# Exploring an antibody interface with a RelE/ParE family toxin

The starting design is an antibody Fv that sits mainly against the helices of a bacterial RelE/ParE family toxin, part of a type II toxin-antitoxin system.

Target sequence: MPQIIISAKATRDLKNIREYLLQFNAEAAQKAAVTIIEATNQILTHPMIGKPLEDVPEYREIVRPFGSGSYTIRYRVNFDKIIILGIKHSKEKALYTL

Starting design: VH: QVQLVQSGAEVKKPGSSVKVSCKASGGIIKLLYISWVRQAPGQGLEWMGWILPLFGFENYAQKFQGRVIITADESSNTAYMELNSLKSEDTAVYYCAKMLLLYRRGGPAIYIGALDIWGQGTMVTVSS VL: DIVLTQTPLSLPVSLGDQASISCRSSQSALQSDGDTYLHWYLQKPGQSPKLLIYKVSNRFSGVPDRFSGSGSGTDFTLKISRVEAEDLGVYFCSQRVEDMQLTFGAGTKLELK

Antibody residues carry H: (heavy) or L: (light) and are numbered sequentially along each chain; target residues have no prefix. In CDR-H2, H:Leu54 and H:Phe55 cover a hydrophobic patch around Leu14, Ala33 and Ile36. CDR-H1 reaches Ile4 and Thr40, while CDR-H3 lies over Val34 and Glu38.

All structures and effects here come from computation, not from experiments.

## H:Ile28Tyr/H:Phe55Leu/H:Leu115Met

H:Ile28 touches Ile4, H:Phe55 spreads across the hydrophobic patch, and H:Leu115 has no stable contact. What happens when one loop gains a ring and another loses one?

Predicted binding is improved, and the mutations are kept. H:Tyr28 adds a hydrogen bond to the Ile4 backbone, while H:Leu55 covers less but retains Leu14, Ile17 and Ala33. The new bond may contribute, though no mutation is tested alone.

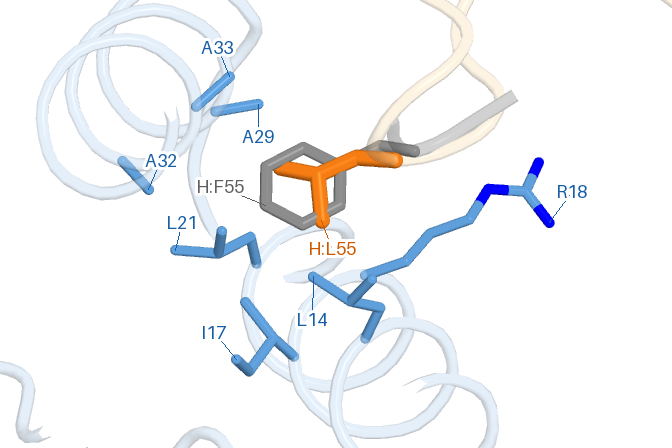
H:Phe55Leu near Leu14, Ile17 and Ala33, with the old side chain gray, the new one orange and target residues blue. These views use one predicted model apiece and draw its polar contacts as dashes; the text goes by what most predictions agree on, which may be fewer bonds.

## H:Tyr33Phe/H:Phe57Leu/L:Asp99Ser

H:Phe57 rests on Arg18, Leu22 and Ala29, while H:Tyr33 grazes Gln30 and L:Asp99 grazes Ala26. How do smaller side chains fare?

They are expected to help and are carried forward. H:Leu57 keeps Leu22 and Ala29 and trades Arg18 for Gln30, and H:Leu55 gains Ala32. The other new residues make no lasting contact, so a closer CDR-H2 fit is one plausible explanation.

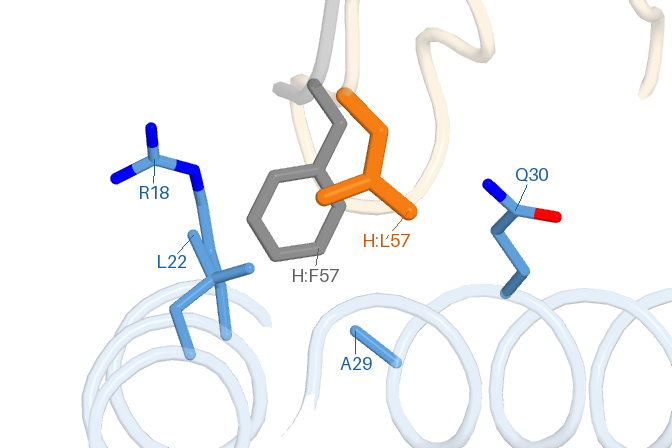
H:Phe57Leu beside Arg18, Leu22, Ala29 and Gln30.

## H:Leu54Tyr/H:Leu55Phe

H:Leu54 nestles among Leu14, Ala33, Ile36 and Ile37, with H:Leu55 alongside on Leu14 and Ile17. Does this patch suit aromatic rings?

The pair is predicted to be very harmful. H:Tyr54 reaches Ile6 and hydrogen-bonds to Thr40 but leaves Ala33. H:Phe55 shifts toward Ile36 and Ile37, and H:Leu57 loses Ala29 and Gln30. The added bulk seems to displace the loop.

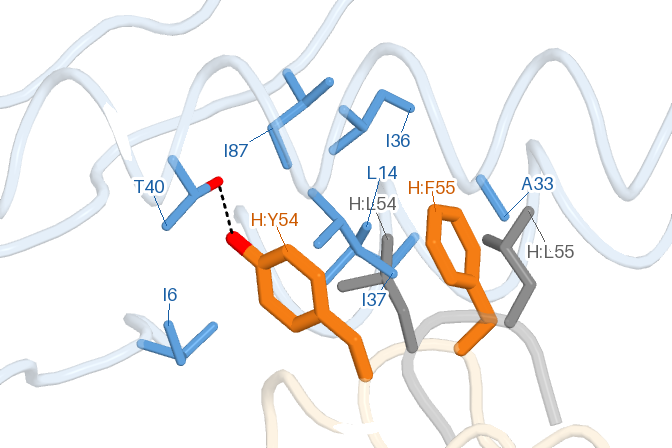
H:Leu54Tyr/H:Leu55Phe among Leu14, Ala33, Ile37 and Thr40.

## H:Leu31Tyr/H:Leu54Gln

H:Leu31 leans on Thr40, and H:Leu54 occupies the hydrophobic patch. What do more polar replacements do?

Predicted binding is sharply reduced. The variant cannot be placed reliably, so its contacts are unknown. A glutamine amide would probably find few hydrogen-bond partners among these nonpolar side chains.

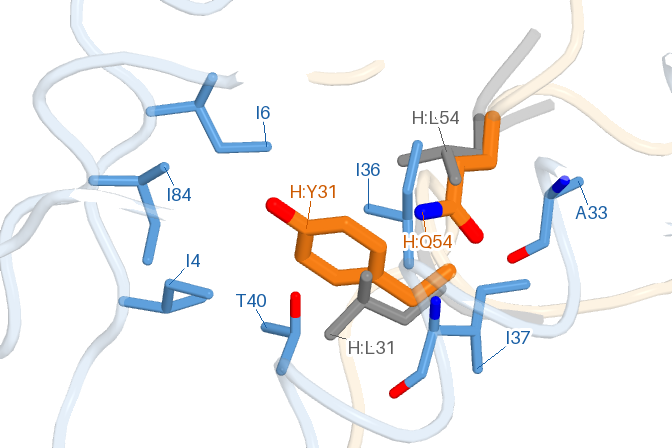
H:Leu31Tyr/H:Leu54Gln overlaid on the earlier pose, near Ile36, Ile37 and Thr40.

## H:Leu101Tyr/H:Pro108Gly

In CDR-H3, H:Leu101 only brushes Val34 and Ile37, and H:Pro108 skims Glu38. What comes of a longer side chain and a freer backbone?

The combination is predicted to be helpful and joins the best design so far. H:Tyr101 lies against Val34 and Glu38 and hydrogen-bonds to Asn41, while H:Tyr103 gains a hydrogen bond to Glu38. Tyrosine appears to suit this partly polar surface. H:Gly108 has no stable contact but may let the loop adjust.

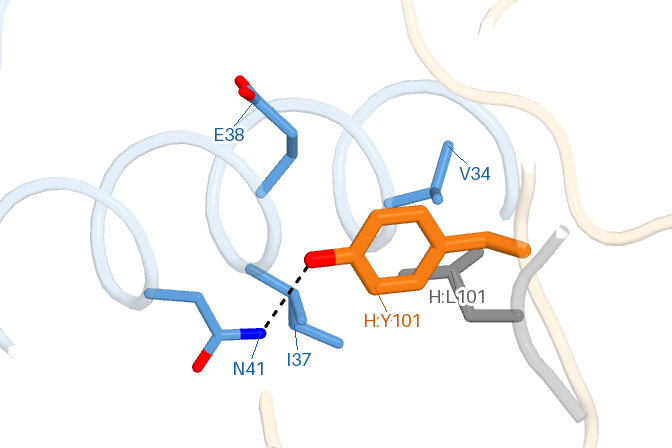
H:Leu101Tyr with Val34, Ile37, Glu38 and Asn41.

## H:Gly27Arg/H:Tyr28Phe/H:Gly56Ile

H:Tyr28 now hydrogen-bonds to the backbone of Pro2 and Ile4; H:Gly27 lightly touches Met1, and H:Gly56 Arg18. What if the hydroxyl goes and both glycines gain side chains?

This is expected to hurt badly. H:Phe28 touches Ile4 and Ile6 without those bonds, and H:Arg27 finds no steady partner. H:Ile56 makes a backbone hydrogen bond to Arg18, but H:Tyr103 loses its bond to Glu38. The missing hydroxyl and reduced flexibility are both suspects.

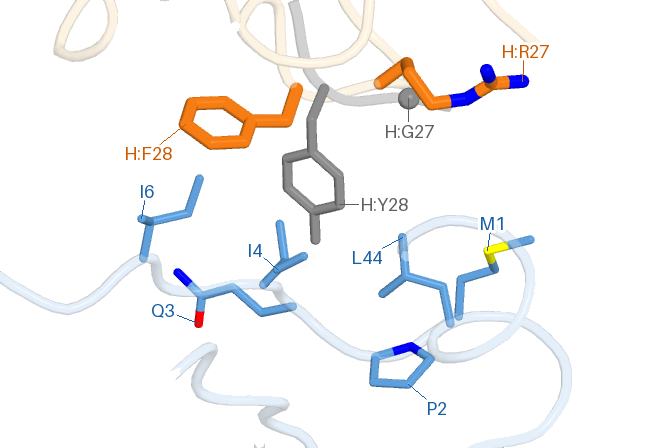
H:Gly27Arg/H:Tyr28Phe near Met1, Pro2, Ile4 and Ile6.

## H:Leu55Phe/H:Ile110Ala/L:Ser99Asn

H:Leu55 contacts Leu14, Ile17, Arg18, Ala32 and Ala33; H:Ile110 just reaches Val34, and L:Ser99 Gln30. Does restoring phenylalanine matter here?

Predicted binding is essentially unchanged, and the variant is not kept. H:Phe55 holds the same partners and adds Ala29, while the other sites stay marginal. With H:Leu54 in place, there seems to be room for either side chain.

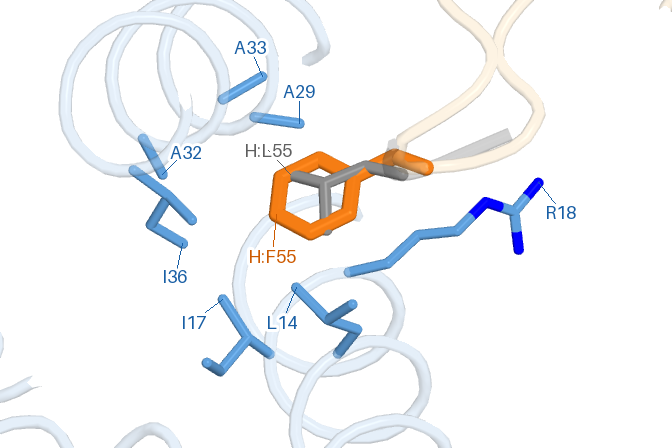
H:Leu55Phe against Leu14, Ile17, Arg18 and Ala29.

## H:Leu54Lys/L:Met100Ile

H:Leu54 faces Leu14, Ala33, Ile36 and Ile37, whereas L:Met100 hardly meets Gln30. How is a positive charge received?

The variant is predicted to be very harmful, and no dependable pose emerges. The likely cost is burying a charged amine in a hydrophobic patch.

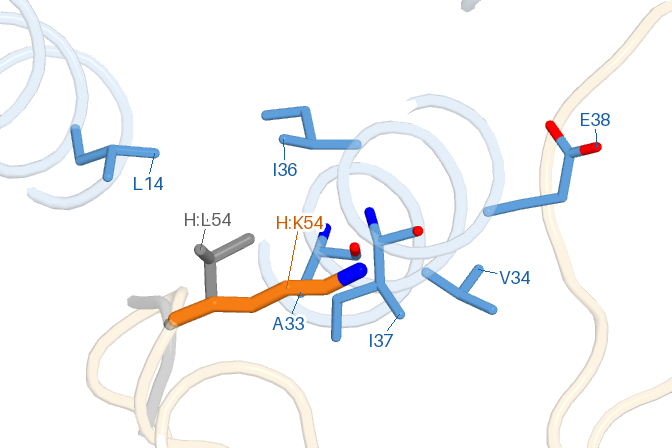
H:Leu54Lys overlaid on the earlier pose, near Leu14, Ala33 and Ile37.

## H:Leu52Glu/H:Leu57Ser/L:Ser99Leu

H:Leu52 sits on Ala33, H:Leu57 covers Leu22, Ala29 and Gln30, and L:Ser99 grazes Gln30. What if these leucines turn polar and the serine turns hydrophobic?

Predicted binding is greatly reduced. H:Glu52 stays on Ala33, H:Ser57 only skims Arg18, and L:Leu99 makes no stable contact. Lost hydrophobic cover and a carboxylate against alanine could both be costly.

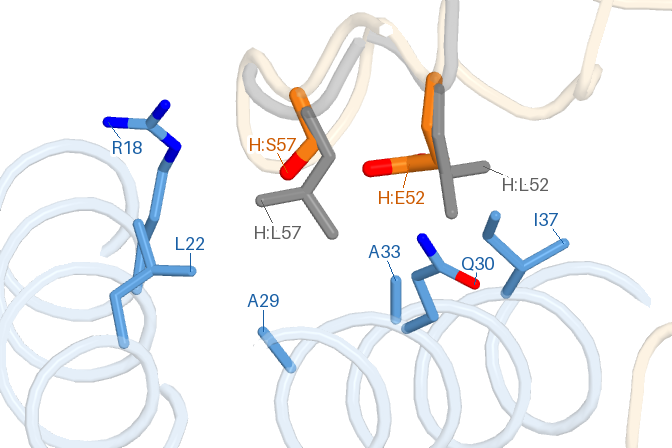
H:Leu52Glu/H:Leu57Ser with Leu22, Ala29, Gln30 and Ala33.

## H:Leu31Lys/H:Trp50Glu/H:Leu57Trp

H:Leu31 meets Thr40, H:Trp50 meets Gln30, and H:Leu57 lies by Leu22 and Ala29. What follows from new charges and a large ring?

They are expected to hurt severely. The pose is too uncertain for contacts to explain why, though charges at packing sites or crowding by H:Trp57 may be responsible.

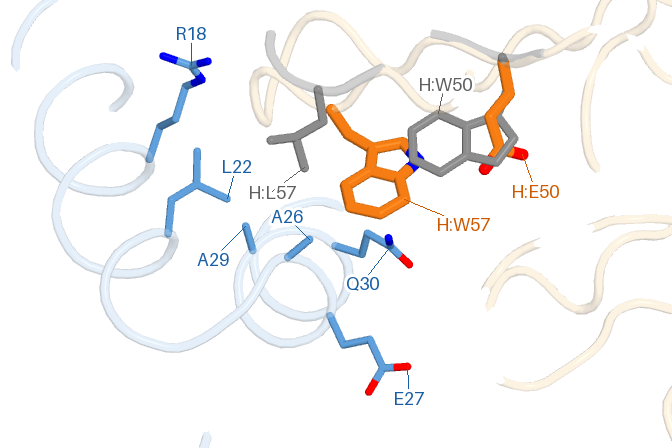
H:Trp50Glu/H:Leu57Trp overlaid on the earlier pose, near Leu22, Ala29 and Gln30.

## H:Trp50Leu/H:Leu54Val/L:Ser99His

H:Trp50 rests on Gln30, which L:Ser99 brushes, and H:Leu54 fills the patch by Ile36. What if both heavy-chain residues shrink but stay hydrophobic?

Predicted binding is strongly reduced, with no trustworthy pose. Valine is shorter than leucine and branches nearer the backbone, so it may underfill the patch, although losing tryptophan could matter too.

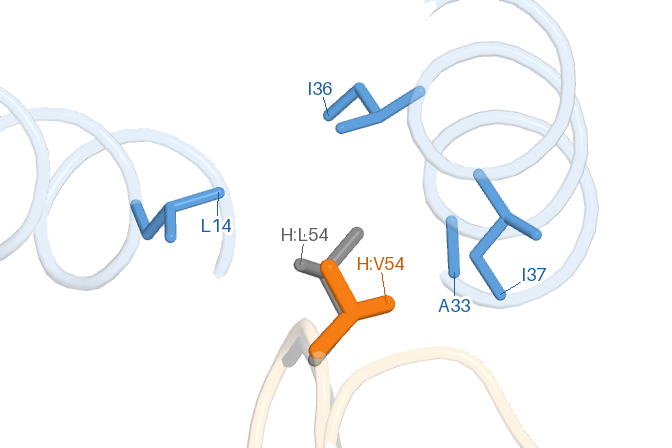
H:Leu54Val among Leu14, Ala33, Ile36 and Ile37.

## H:Tyr28Phe/H:Leu55Val/L:Ser99Phe

H:Tyr28 bonds to the target's N-terminal backbone, H:Leu55 reaches Leu14 and Ile17, and L:Ser99 skims Gln30. How does trimming the first two and enlarging the third play out?

It is predicted to be highly harmful. H:Phe28 preserves the ring's packing but loses the hydrogen bonds, H:Val55 packs only against Ala33, and L:Phe99 finds no steady partner. Either heavy-chain loss could explain the drop.

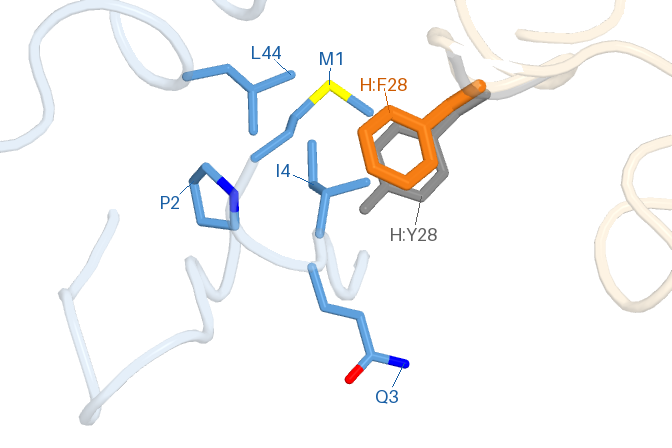
H:Tyr28Phe beside Met1, Pro2, Gln3, Ile4 and Leu44.

## H:Gly26Tyr/H:Leu52Ser/H:Leu55Ser

H:Gly26 grazes Met1, while H:Leu52 and H:Leu55 share Ala33. What do an outlying ring and central serines bring?

The set is expected to hurt greatly. H:Tyr26 makes no lasting contact, and H:Ser52 scarcely reaches the target. H:Ser55 keeps its backbone hydrogen bond to Arg18 but loses Leu14 and Ile17, and H:Leu54 slips off Ala33 and Ile36. The leucines probably support one another as a cluster.

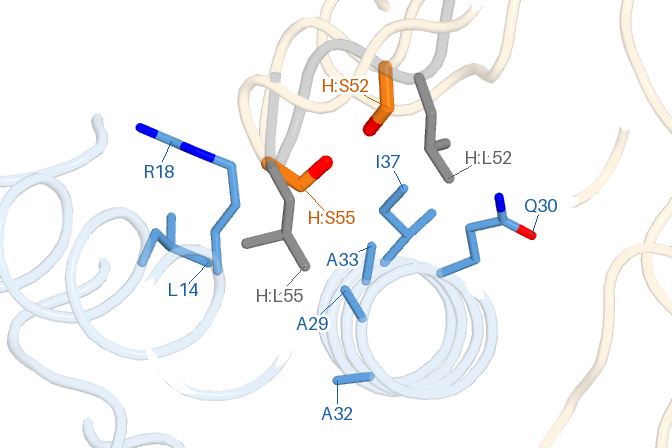
H:Leu52Ser/H:Leu55Ser near Leu14, Arg18, Ala33 and Ile37.

## H:Leu55Ile/H:Gly56Ser/L:Met100Phe

H:Leu55 spans the patch from Leu14 to Ala33; H:Gly56 brushes Arg18, and L:Met100 Gln30. Does different branching, alongside two larger residues, make a difference?

The changes are predicted to be harmless but bring no clear gain, so they are not kept. H:Ile55 lies against Arg18, Ala29 and Ala33, H:Ser56 makes a backbone hydrogen bond to Arg18, and L:Phe100 settles on Gln30. These gains may offset lost packing on Leu14 and Ile17.

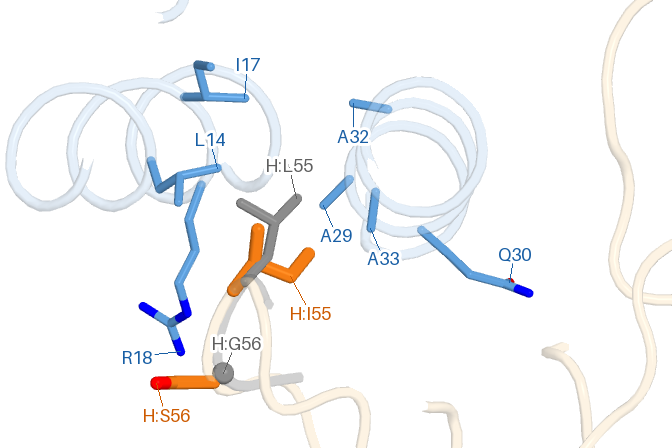
H:Leu55Ile/H:Gly56Ser with Leu14, Arg18, Ala29 and Ala33.

## H:Leu52Phe/L:Glu98Asp

H:Leu52 touches Ala33, and L:Glu98 has no stable contact. What does a broader side chain over Ala33 do?

Predicted binding is markedly reduced. H:Phe52 adds Gln30, Val34 and Ile37, but H:Leu55 loses Ala32 and H:Tyr111 loses Val34. Since L:Asp98 remains unengaged, the likelier cause is the ring crowding its neighbors.

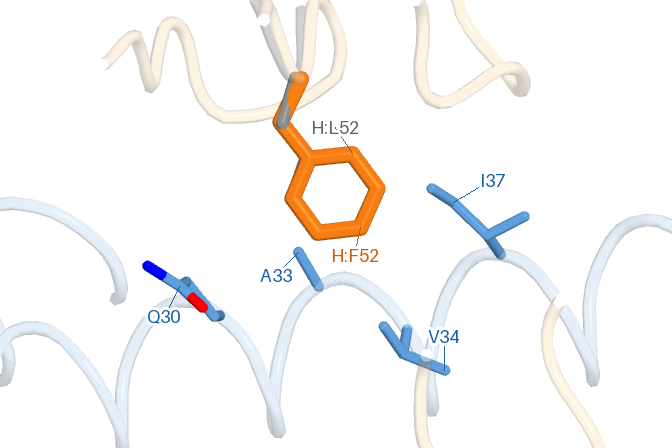
H:Leu52Phe against Gln30, Ala33, Val34 and Ile37.

## H:Leu55Phe/H:Tyr101Leu/H:Ala109Lys

H:Leu55 occupies the hydrophobic patch, H:Tyr101 bonds to Asn41, and H:Ala109 rests on Glu38. What happens when two reversions accompany a lysine near that acid?

The variant is expected to hurt considerably. H:Lys109 forms a salt bridge with Glu38, but H:Leu101 cannot bond to Asn41, and H:Tyr103 loses its bond to Glu38. H:Phe55 packs broadly and was tolerated earlier, which points toward the CDR-H3 mutations.

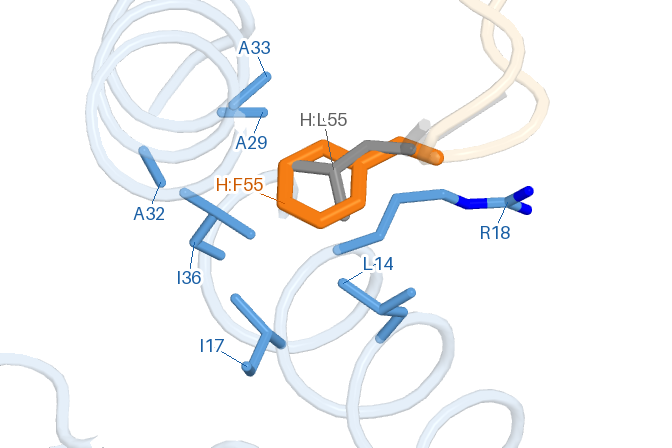
H:Leu55Phe among Leu14, Ile17, Ala33 and Ile36.

## The resulting design

The overall best is the variant that introduces H:Leu101Tyr/H:Pro108Gly on top of H:Ile28Tyr/H:Phe55Leu/H:Leu115Met and H:Tyr33Phe/H:Phe57Leu/L:Asp99Ser. Its predicted binding is greatly improved over the start, and its interface is modelled with confidence.

Final design: VH: QVQLVQSGAEVKKPGSSVKVSCKASGGYIKLLFISWVRQAPGQGLEWMGWILPLLGLENYAQKFQGRVIITADESSNTAYMELNSLKSEDTAVYYCAKMLYLYRRGGGAIYIGAMDIWGQGTMVTVSS VL: DIVLTQTPLSLPVSLGDQASISCRSSQSALQSDGDTYLHWYLQKPGQSPKLLIYKVSNRFSGVPDRFSGSGSGTDFTLKISRVEAEDLGVYFCSQRVESMQLTFGAGTKLELK

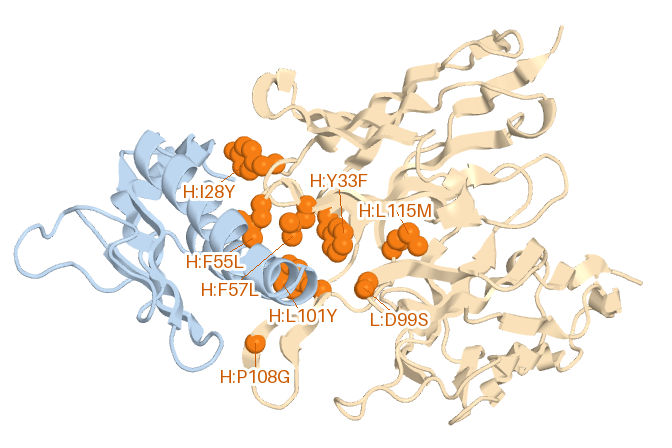
The final complex, with the target pale blue, the antibody pale orange and side chains that differ from the start as orange spheres.

## What this target wants

The predictions favor medium-sized hydrophobic side chains in CDR-H2, with leucines at H:52, H:54, H:55 and H:57 covering the surface around Leu14, Leu22 and Ala33. Every variant replacing H:Leu54 fares much worse, while H:55 can accommodate phenylalanine or isoleucine in some combinations.

Around that cluster, they favor tyrosines that both pack and hydrogen-bond: H:Tyr28 to the Pro2 and Ile4 backbone, H:Tyr101 to Asn41, and H:Tyr103 to Glu38 and Gln42.

Because the mutations come in groups, individual roles remain inferences. Still, the predictions argue against charged or very small residues in the leucine cluster, rings at H:52 or H:54, replacing H:Leu31 or H:Trp50, and giving up the hydrogen bonds of those tyrosines.